Mutating a minibinder against a Bacteroidales DUF4406 protein

The target is a DUF4406 domain-containing protein from Bacteroidales.

Target sequence: MRVYISGKITGLPFDEVENNFNAAQMRLEEEGFAVVNPLDNGMPPGGKWIEHMKADIKLLMECDTIYLLNNWKHSEGAIIERYLAISLGYDVIEQIK

Starting minibinder: MREERRRRKALIAEAAEAIFDLLADDSAEDRRAIVRLFREIAEIPDLEEFRRFVEELERERRQ

Backbone model:
């Protein structure tokens, strides 16, 4: 099973973003999931929000499960990714805490 | 079930391209509109109804 990590990137210090996403990836991999981390989408930091969204949607569509970080409700990108996952019938996992 | 999900993924890809072409400004208004459109996608479980939704987006895009 492949899990897409979804959460807030824009508006947070990048160190915090890295910690949030990479910690989630480590936890999911320890539980036996294959993980798709959007921070590794090949795009440099910065750039237009729409271009990041296009790349991230392609990654999401390679998965079957979405993992929602605690801050997802404060991210327009994560909200969109959640709607797409629901439309595709993905399993939805929410981060505890 | 695999065939339906594959068809739905193709429609989502088409819808996303149309949405981002129609709402290309980097503005709060466009981002809110984009979020609303993807919410509508999540509310359409029927594949034929979804296909018609995508065709309408594509028609608007070509105008």
């Amino acid at each position: 099973m492949r899990v897409y990590i979804s959460g807030k990137i824009t508006g947070l210090p990048f160190d915090e973003v890295e910690n949030n996403f990479n910690a989630a990836q480590m936890r999911l991999e320890e539980e036996g999931f294959a993980v798709v981390n959007p921070l590794d989408n090949g795009m440099p930091p910065g750039g237009k929000w729409i271009e990041h969204m296009k790349a991230d949607i392609k990654l999401l569509m390679e998965c079957d499960t979405i993992y929602l970080l605690n801050n997802w409700k404060h991210s327009e990108g994560a909200i969109i990714e959640r709607y797409l996952a629901i439309s595709l019938g993905y399993d939805v996992i929410e981060q505890i805490k | 079930m695999r065939e339906e999900r594959r068809r739905r993924k193709a429609l989502i890809a088409e819808a996303a391209e149309a949405i981002f072409d129609l709402l290309a400004d980097d503005s709060a208004e466009d981002r809110r509109a984009i979020v609303r459109l993807f919410r509508e996608i999540a509310e359409i479980p029927d594949l034929e109804e979804f296909r018609r939704f995508v065709e309408e987006l594509e028609r608007e895009r070509r105008q």

Every structure and outcome here is a computed prediction, with nothing measured in a lab.

Step 1 tries R5E+R8Y, and predicted binding is far weaker, so the starting design remains the incumbent, the best so far. In the binder's first helix, Arg5 grazes target Asp64 and Leu88, while Arg8 hydrogen-bonds to the backbone of target Ser87. The variant cannot be placed reliably on the target. A glutamate near Asp64 may be repelled, and tyrosine may miss the backbone bond, but the two effects cannot be separated.

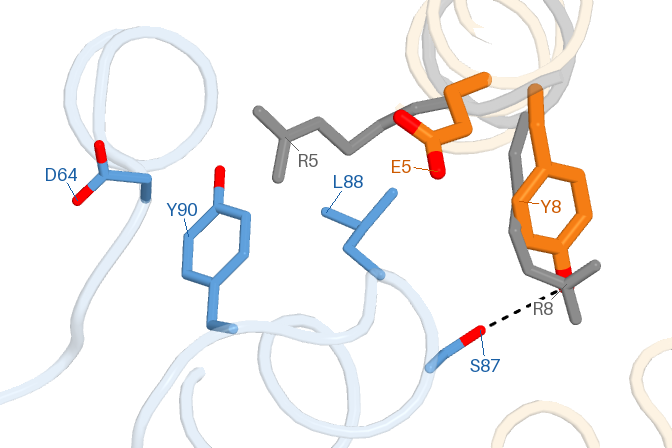
R5E+R8Y, with old side chains in gray, new ones in orange, and target Asp64, Ser87, Leu88 and Tyr90 in blue. Here and below, any dashes link polar atoms that lie close in one sampled model; the description keeps to bonds found in a majority of the models.

Step 2, R39W, gives a much poorer predicted binder. Arg39, in the binder's second helix, lies against target Tyr83, and with tryptophan there no dependable binding arrangement emerges. A flexible arginine can settle along an aromatic ring, whereas the broad, rigid indole may not fit the same space.

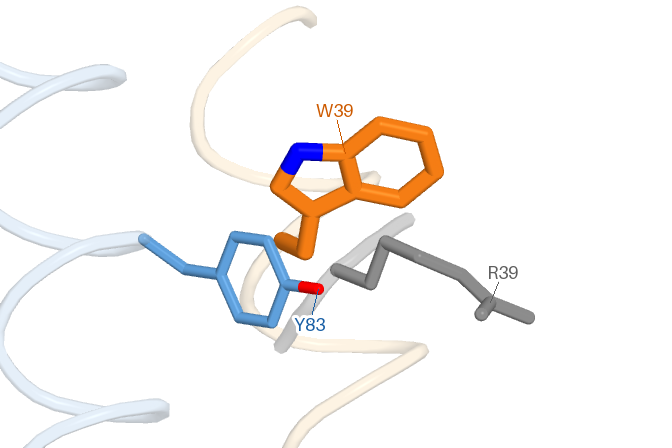
R39W laid onto the incumbent's pose, beside target Tyr83.

In step 3, F38M+A42I sharply decreases predicted affinity. Binder Phe38 nestles among target Ile80, Tyr83 and Leu84, and binder Ala42, one turn along, also meets Tyr83. The variant's position on the target is uncertain. Methionine may fill this hydrophobic patch less well than a ring, or the branched isoleucine may crowd a close approach.

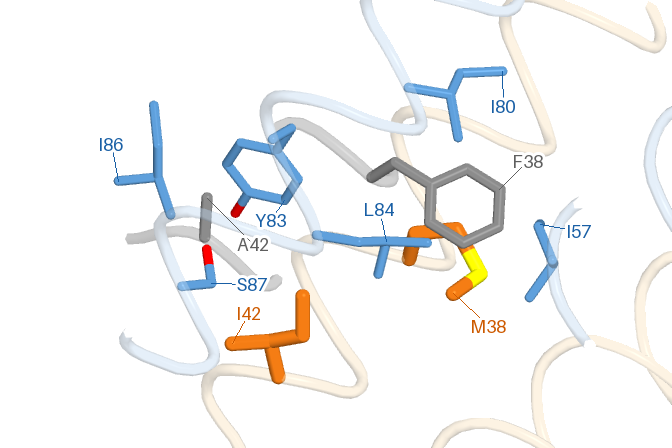
F38M+A42I with target Ile57, Ile80, Tyr83, Leu84, Ile86 and Ser87.

Step 4 makes F38Y+R39G, and the predicted effect is strongly negative. Again there is no trustworthy complex to inspect. Tyrosine would bring a polar hydroxyl toward the greasy patch around target Ile80 and Leu84, while glycine removes a side chain that covers target Tyr83 and tends to loosen a helix. Either could explain the loss.

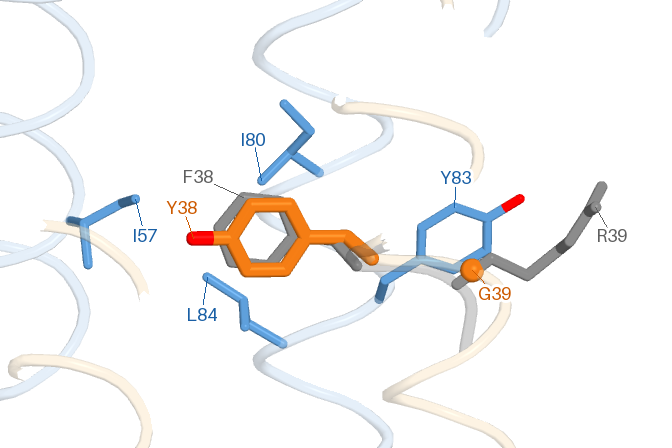
F38Y+R39G with target Ile57, Ile80, Tyr83 and Leu84.

With K9R+I12V in step 5, predicted binding is about the same, and the incumbent stays. In the first helix, binder Arg9 does what lysine does, bonding to the backbone of target Met61 and resting against Met61 and Leu88. The shorter Val12 keeps target Leu88 but no longer reaches Met61 or Leu84. Elsewhere, binder Asp26 gains a hydrogen bond to the backbone of target Trp49, which may offset the thinner packing.

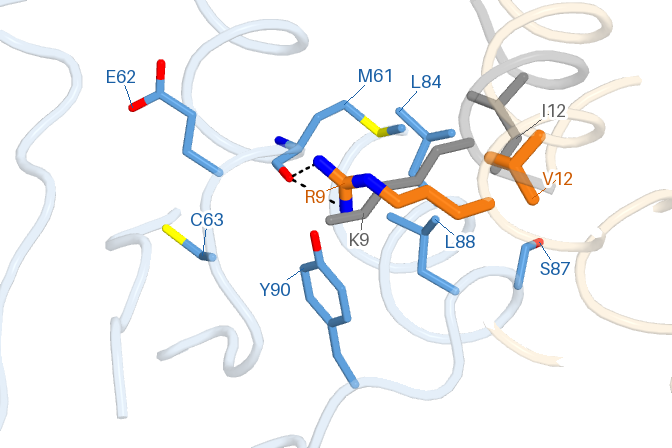
K9R+I12V among target residues including Met61, Leu84 and Leu88.

Step 6 introduces V35P, and predicted affinity decreases steeply. Binder Val35 sits against target Glu76 and Ile80, and the proline variant finds no convincing placement. Proline lacks the amide hydrogen that a helix needs, so it probably distorts the second helix in the middle of its binding face.

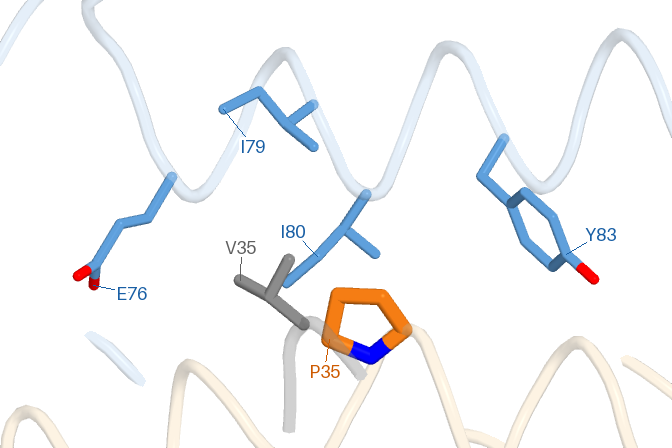
V35P with target Glu76, Ile79, Ile80 and Tyr83.

Step 7, L23N, yields a better predicted binder, which becomes the incumbent. This position, in the loop after the binder's first helix, only skims target Ile50 with either side chain. The one new contact is distant, a hydrogen bond from binder Arg5 to the backbone of target Gly89. Asparagine often suits turns and may help the binder settle, but the local contacts do not explain the gain.

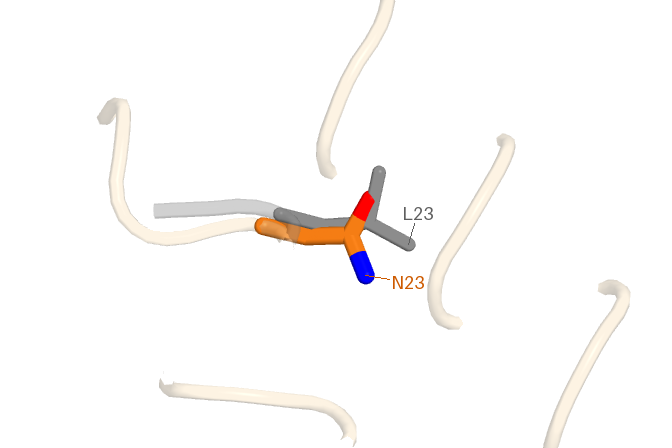
L23N, with no target residue near enough to draw.

Step 8 adds E14R+D26E, predicted binding is stronger, and both mutations are kept. Binder position 14, in the first helix, makes no lasting target contact before or after. In the loop, Asp26 only brushes target Trp49, whereas Glu26 lies against target Lys48 and Ile50 and hydrogen-bonds to the Ile50 backbone. Binder Arg5 also comes to rest on target Tyr90. Glutamate's extra methylene plausibly brings its carboxylate within reach of the backbone, though D26E is not tested alone.

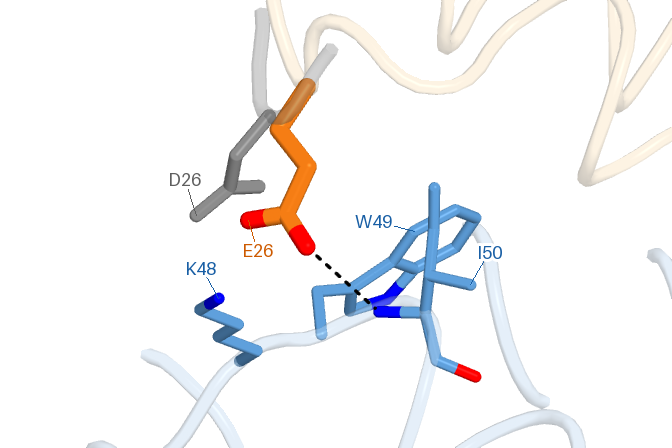
D26E with target Lys48, Trp49 and Ile50.

For A13L+R36D in step 9, the predicted effect is negative, and the pair is dropped. Binder Ala13 hardly reaches target Met61, while Leu13 presses against both Lys58 and Met61. Position 36 stays clear of the target. Binder Glu17 gains a salt bridge to target Lys54 and binder Phe38 reaches target Ile57, but Arg5 loses target Tyr90. That loss, or aspartate's poor fit to a helix, may outweigh the added contacts.

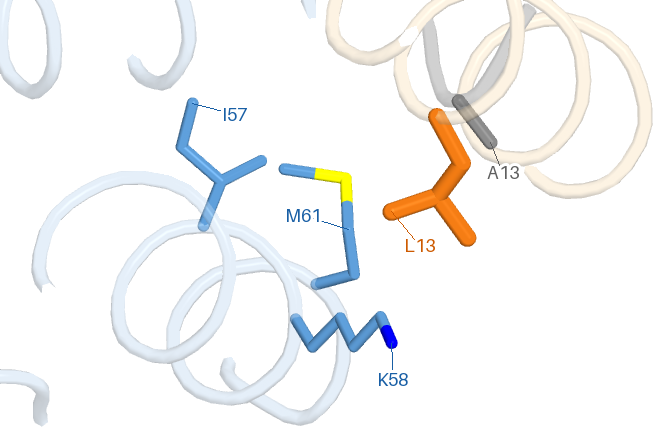
A13L with target Ile57, Lys58 and Met61.

In step 10, R2P+P45K increases predicted affinity, and this variant takes over as incumbent. Neither binder position holds a target contact in either form, although binder Glu26 now also leans on target Trp49. Proline is generally comfortable at the very start of a helix, and lysine may relax the loop after the second helix. Any benefit appears indirect and cannot be assigned to one mutation.

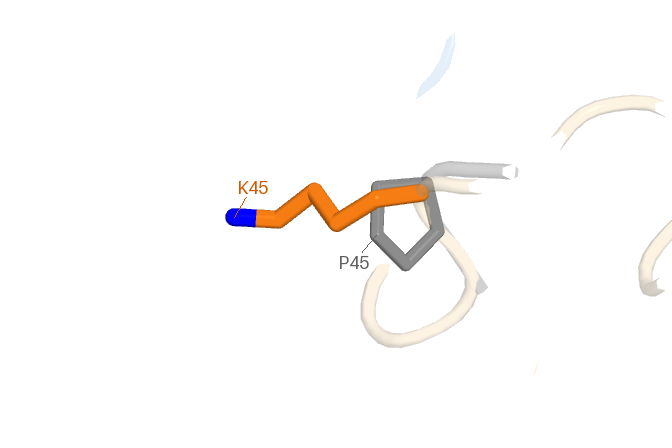
P45K, with no target residue within drawing range.

Step 11 tests R61A and leaves predicted binding essentially unchanged, so it is not carried forward. The position lies near the end of the binder's third helix, where neither arginine nor alanine engages the target. The long, charged side chain seems dispensable here.

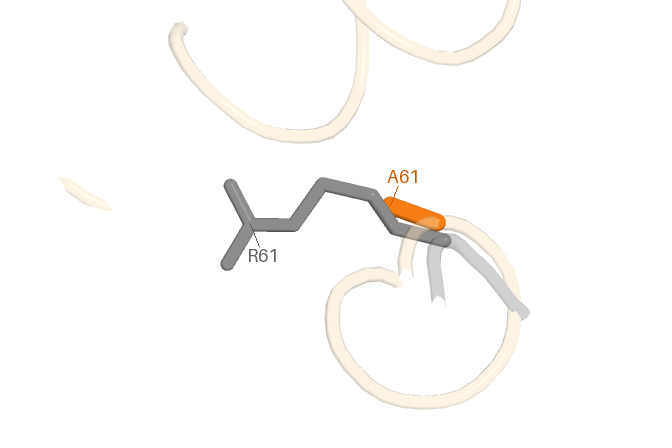
R61A, with no target residue close enough to show.

Step 12, A10P, produces a far poorer predicted binder. Binder Ala10 has no steady contact with the target, yet the variant cannot be positioned with any certainty. Unlike position 2, this site is well inside the first helix, where proline likely bends the segment that presents binder Lys9 and Ile12.

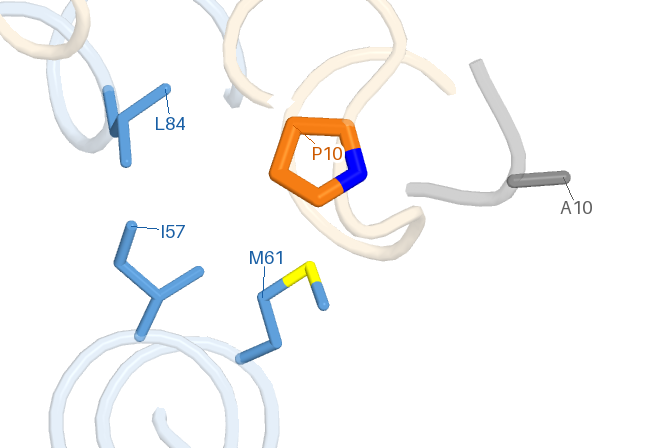
A10P laid onto the incumbent's pose, with target Ile57, Met61 and Leu84.

Step 13 combines E4D+A13L, and the predicted effect is neutral, leaving the incumbent in place. Binder position 4 stays out of the interface, and Leu13 firms up alanine's faint contact with target Met61. Binder Arg8 picks up target Leu88 and binder Lys9 picks up target Tyr90, while Ala42 loses target Ile86. Leucine therefore seems tolerable at position 13. This casts suspicion on R36D in step 9, although the background and partner mutation both differ.

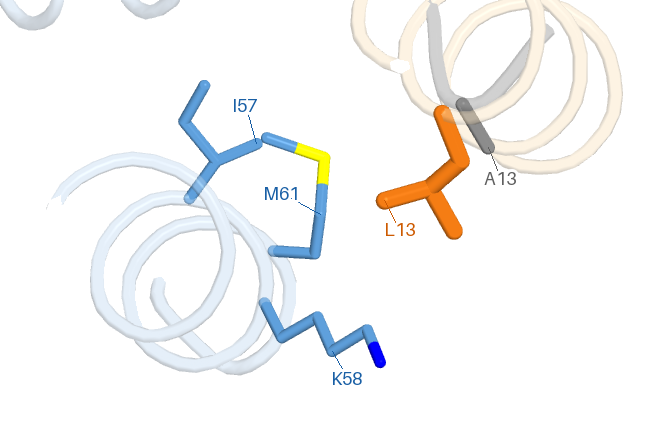
A13L beside target Ile57, Lys58 and Met61.

With A24I in step 14, predicted binding is weaker. In the binder's loop, Ala24 lightly touches target Lys48 and Ile50, and isoleucine retains only the faint Ile50 contact. The added hydrophobic bulk brings no new packing, and its branching may strain the loop that carries Glu26.

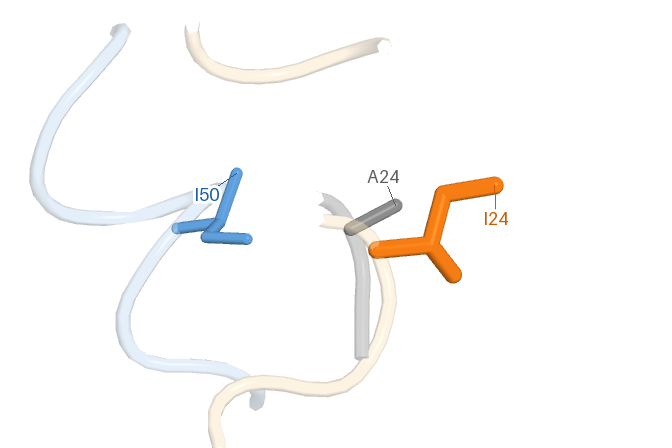
A24I with target Ile50.

Step 15 makes E17D+F50L, and predicted affinity decreases. Binder position 17 has no persistent target contact with either acid. Phe50, in the binder's third helix, grazes target Ser87, which leucine does not. Binder Arg8 gains a bond to the Ser87 backbone, but binder Ile12 loses target Leu84 and binder Ile34 loses target Trp49. Losses on both binding helices suggest a shift in how the bundle sits.

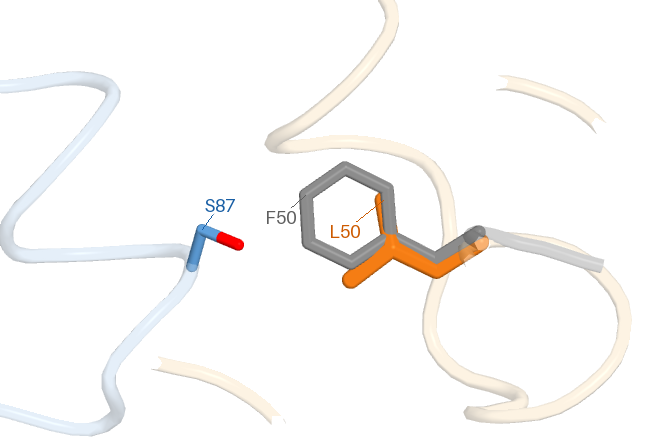
F50L with target Ser87.

Step 16, A16L+F50M, gives a poorer predicted binder, and the incumbent holds. Binder Ala16 scarcely meets target Ile57, whereas Leu16 fits against Lys54 and Ile57. Met50 gives up the light touch on target Ser87. Binder Lys9 gains target Tyr90, Phe38 gains target Ile57, and Glu17 forms a salt bridge with target Lys54. However, binder Glu26 loses both its packing and its backbone bond with target Trp49, and Phe38 leaves target Tyr83. Either mutation could be nudging the binder away from these contacts.

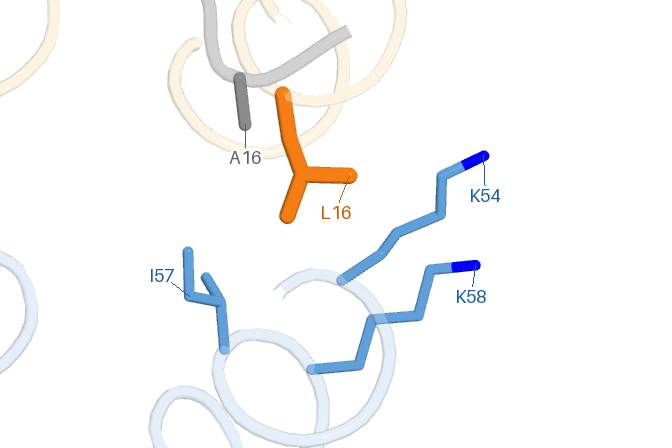
A16L with target Lys54, Ile57 and Lys58.

Step 17 tries E17D alone, and predicted affinity is about level, so it is not kept. Neither side chain at this first-helix position holds on to the target. That points to F50L as the likely cause of the loss in step 15 and, in keeping with step 16, suggests that binder Phe50 supports the binding helices.

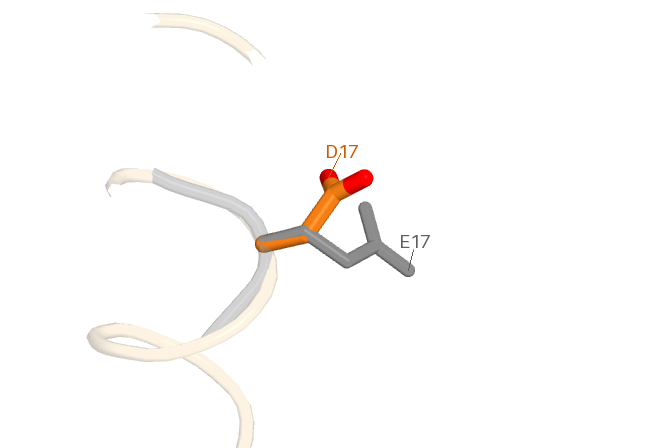
E17D, with no target residue near enough to appear.

The best design is the incumbent from step 10, carrying R2P+E14R+L23N+D26E+P45K. It is a far better predicted binder than the start, and its interface is modelled with confidence.

Final minibinder: MPEERRRRKALIARAAEAIFDLNADESAEDRRAIVRLFREIAEIKDLEEFRRFVEELERERRQ

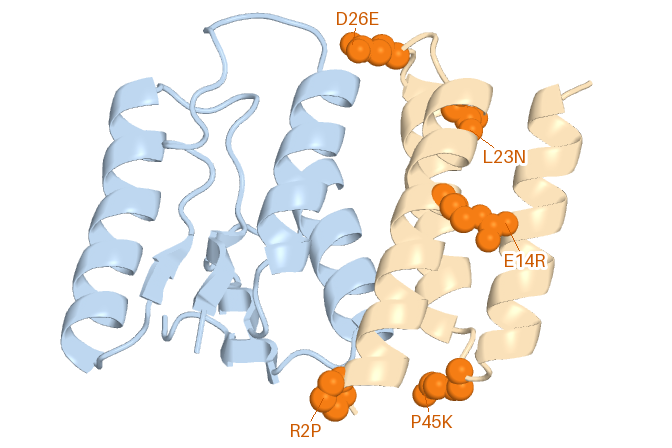
The final complex, with the target pale blue, the binder pale orange and the side chains that differ from the start as orange spheres.

Against this target, the predictions favor two intact helices presenting a closely fitted hydrophobic face. Binder Ile12 covers target Met61, Leu84 and Leu88, and binder Phe20 covers target Ile50, Met53, Lys54 and Ile57. On the second helix, Ile34 meets target Trp49, while Val35, Phe38, Arg39 and the small Ala42 fit around target Ile80 and Tyr83. Phe20 and Ile34 are never varied, so their roles rest on modelled contacts alone, as does the salt bridge from binder Arg31 to target Glu76.

At the edges, the predictions favor long polar side chains that reach the target's backbone: binder Arg5 to Leu88 and Gly89, lysine or arginine at binder position 9 to Met61, and binder Glu26 to Trp49 and Ile50. In supporting positions, they favor asparagine at 23, alanine at 24 and phenylalanine at 50. They disfavor proline within a binding helix, tryptophan at 39, and the paired replacements tried at 5 and 8 or around Phe38. Leucine at 13 or 16 adds contacts, but no variant carrying it improves predicted binding.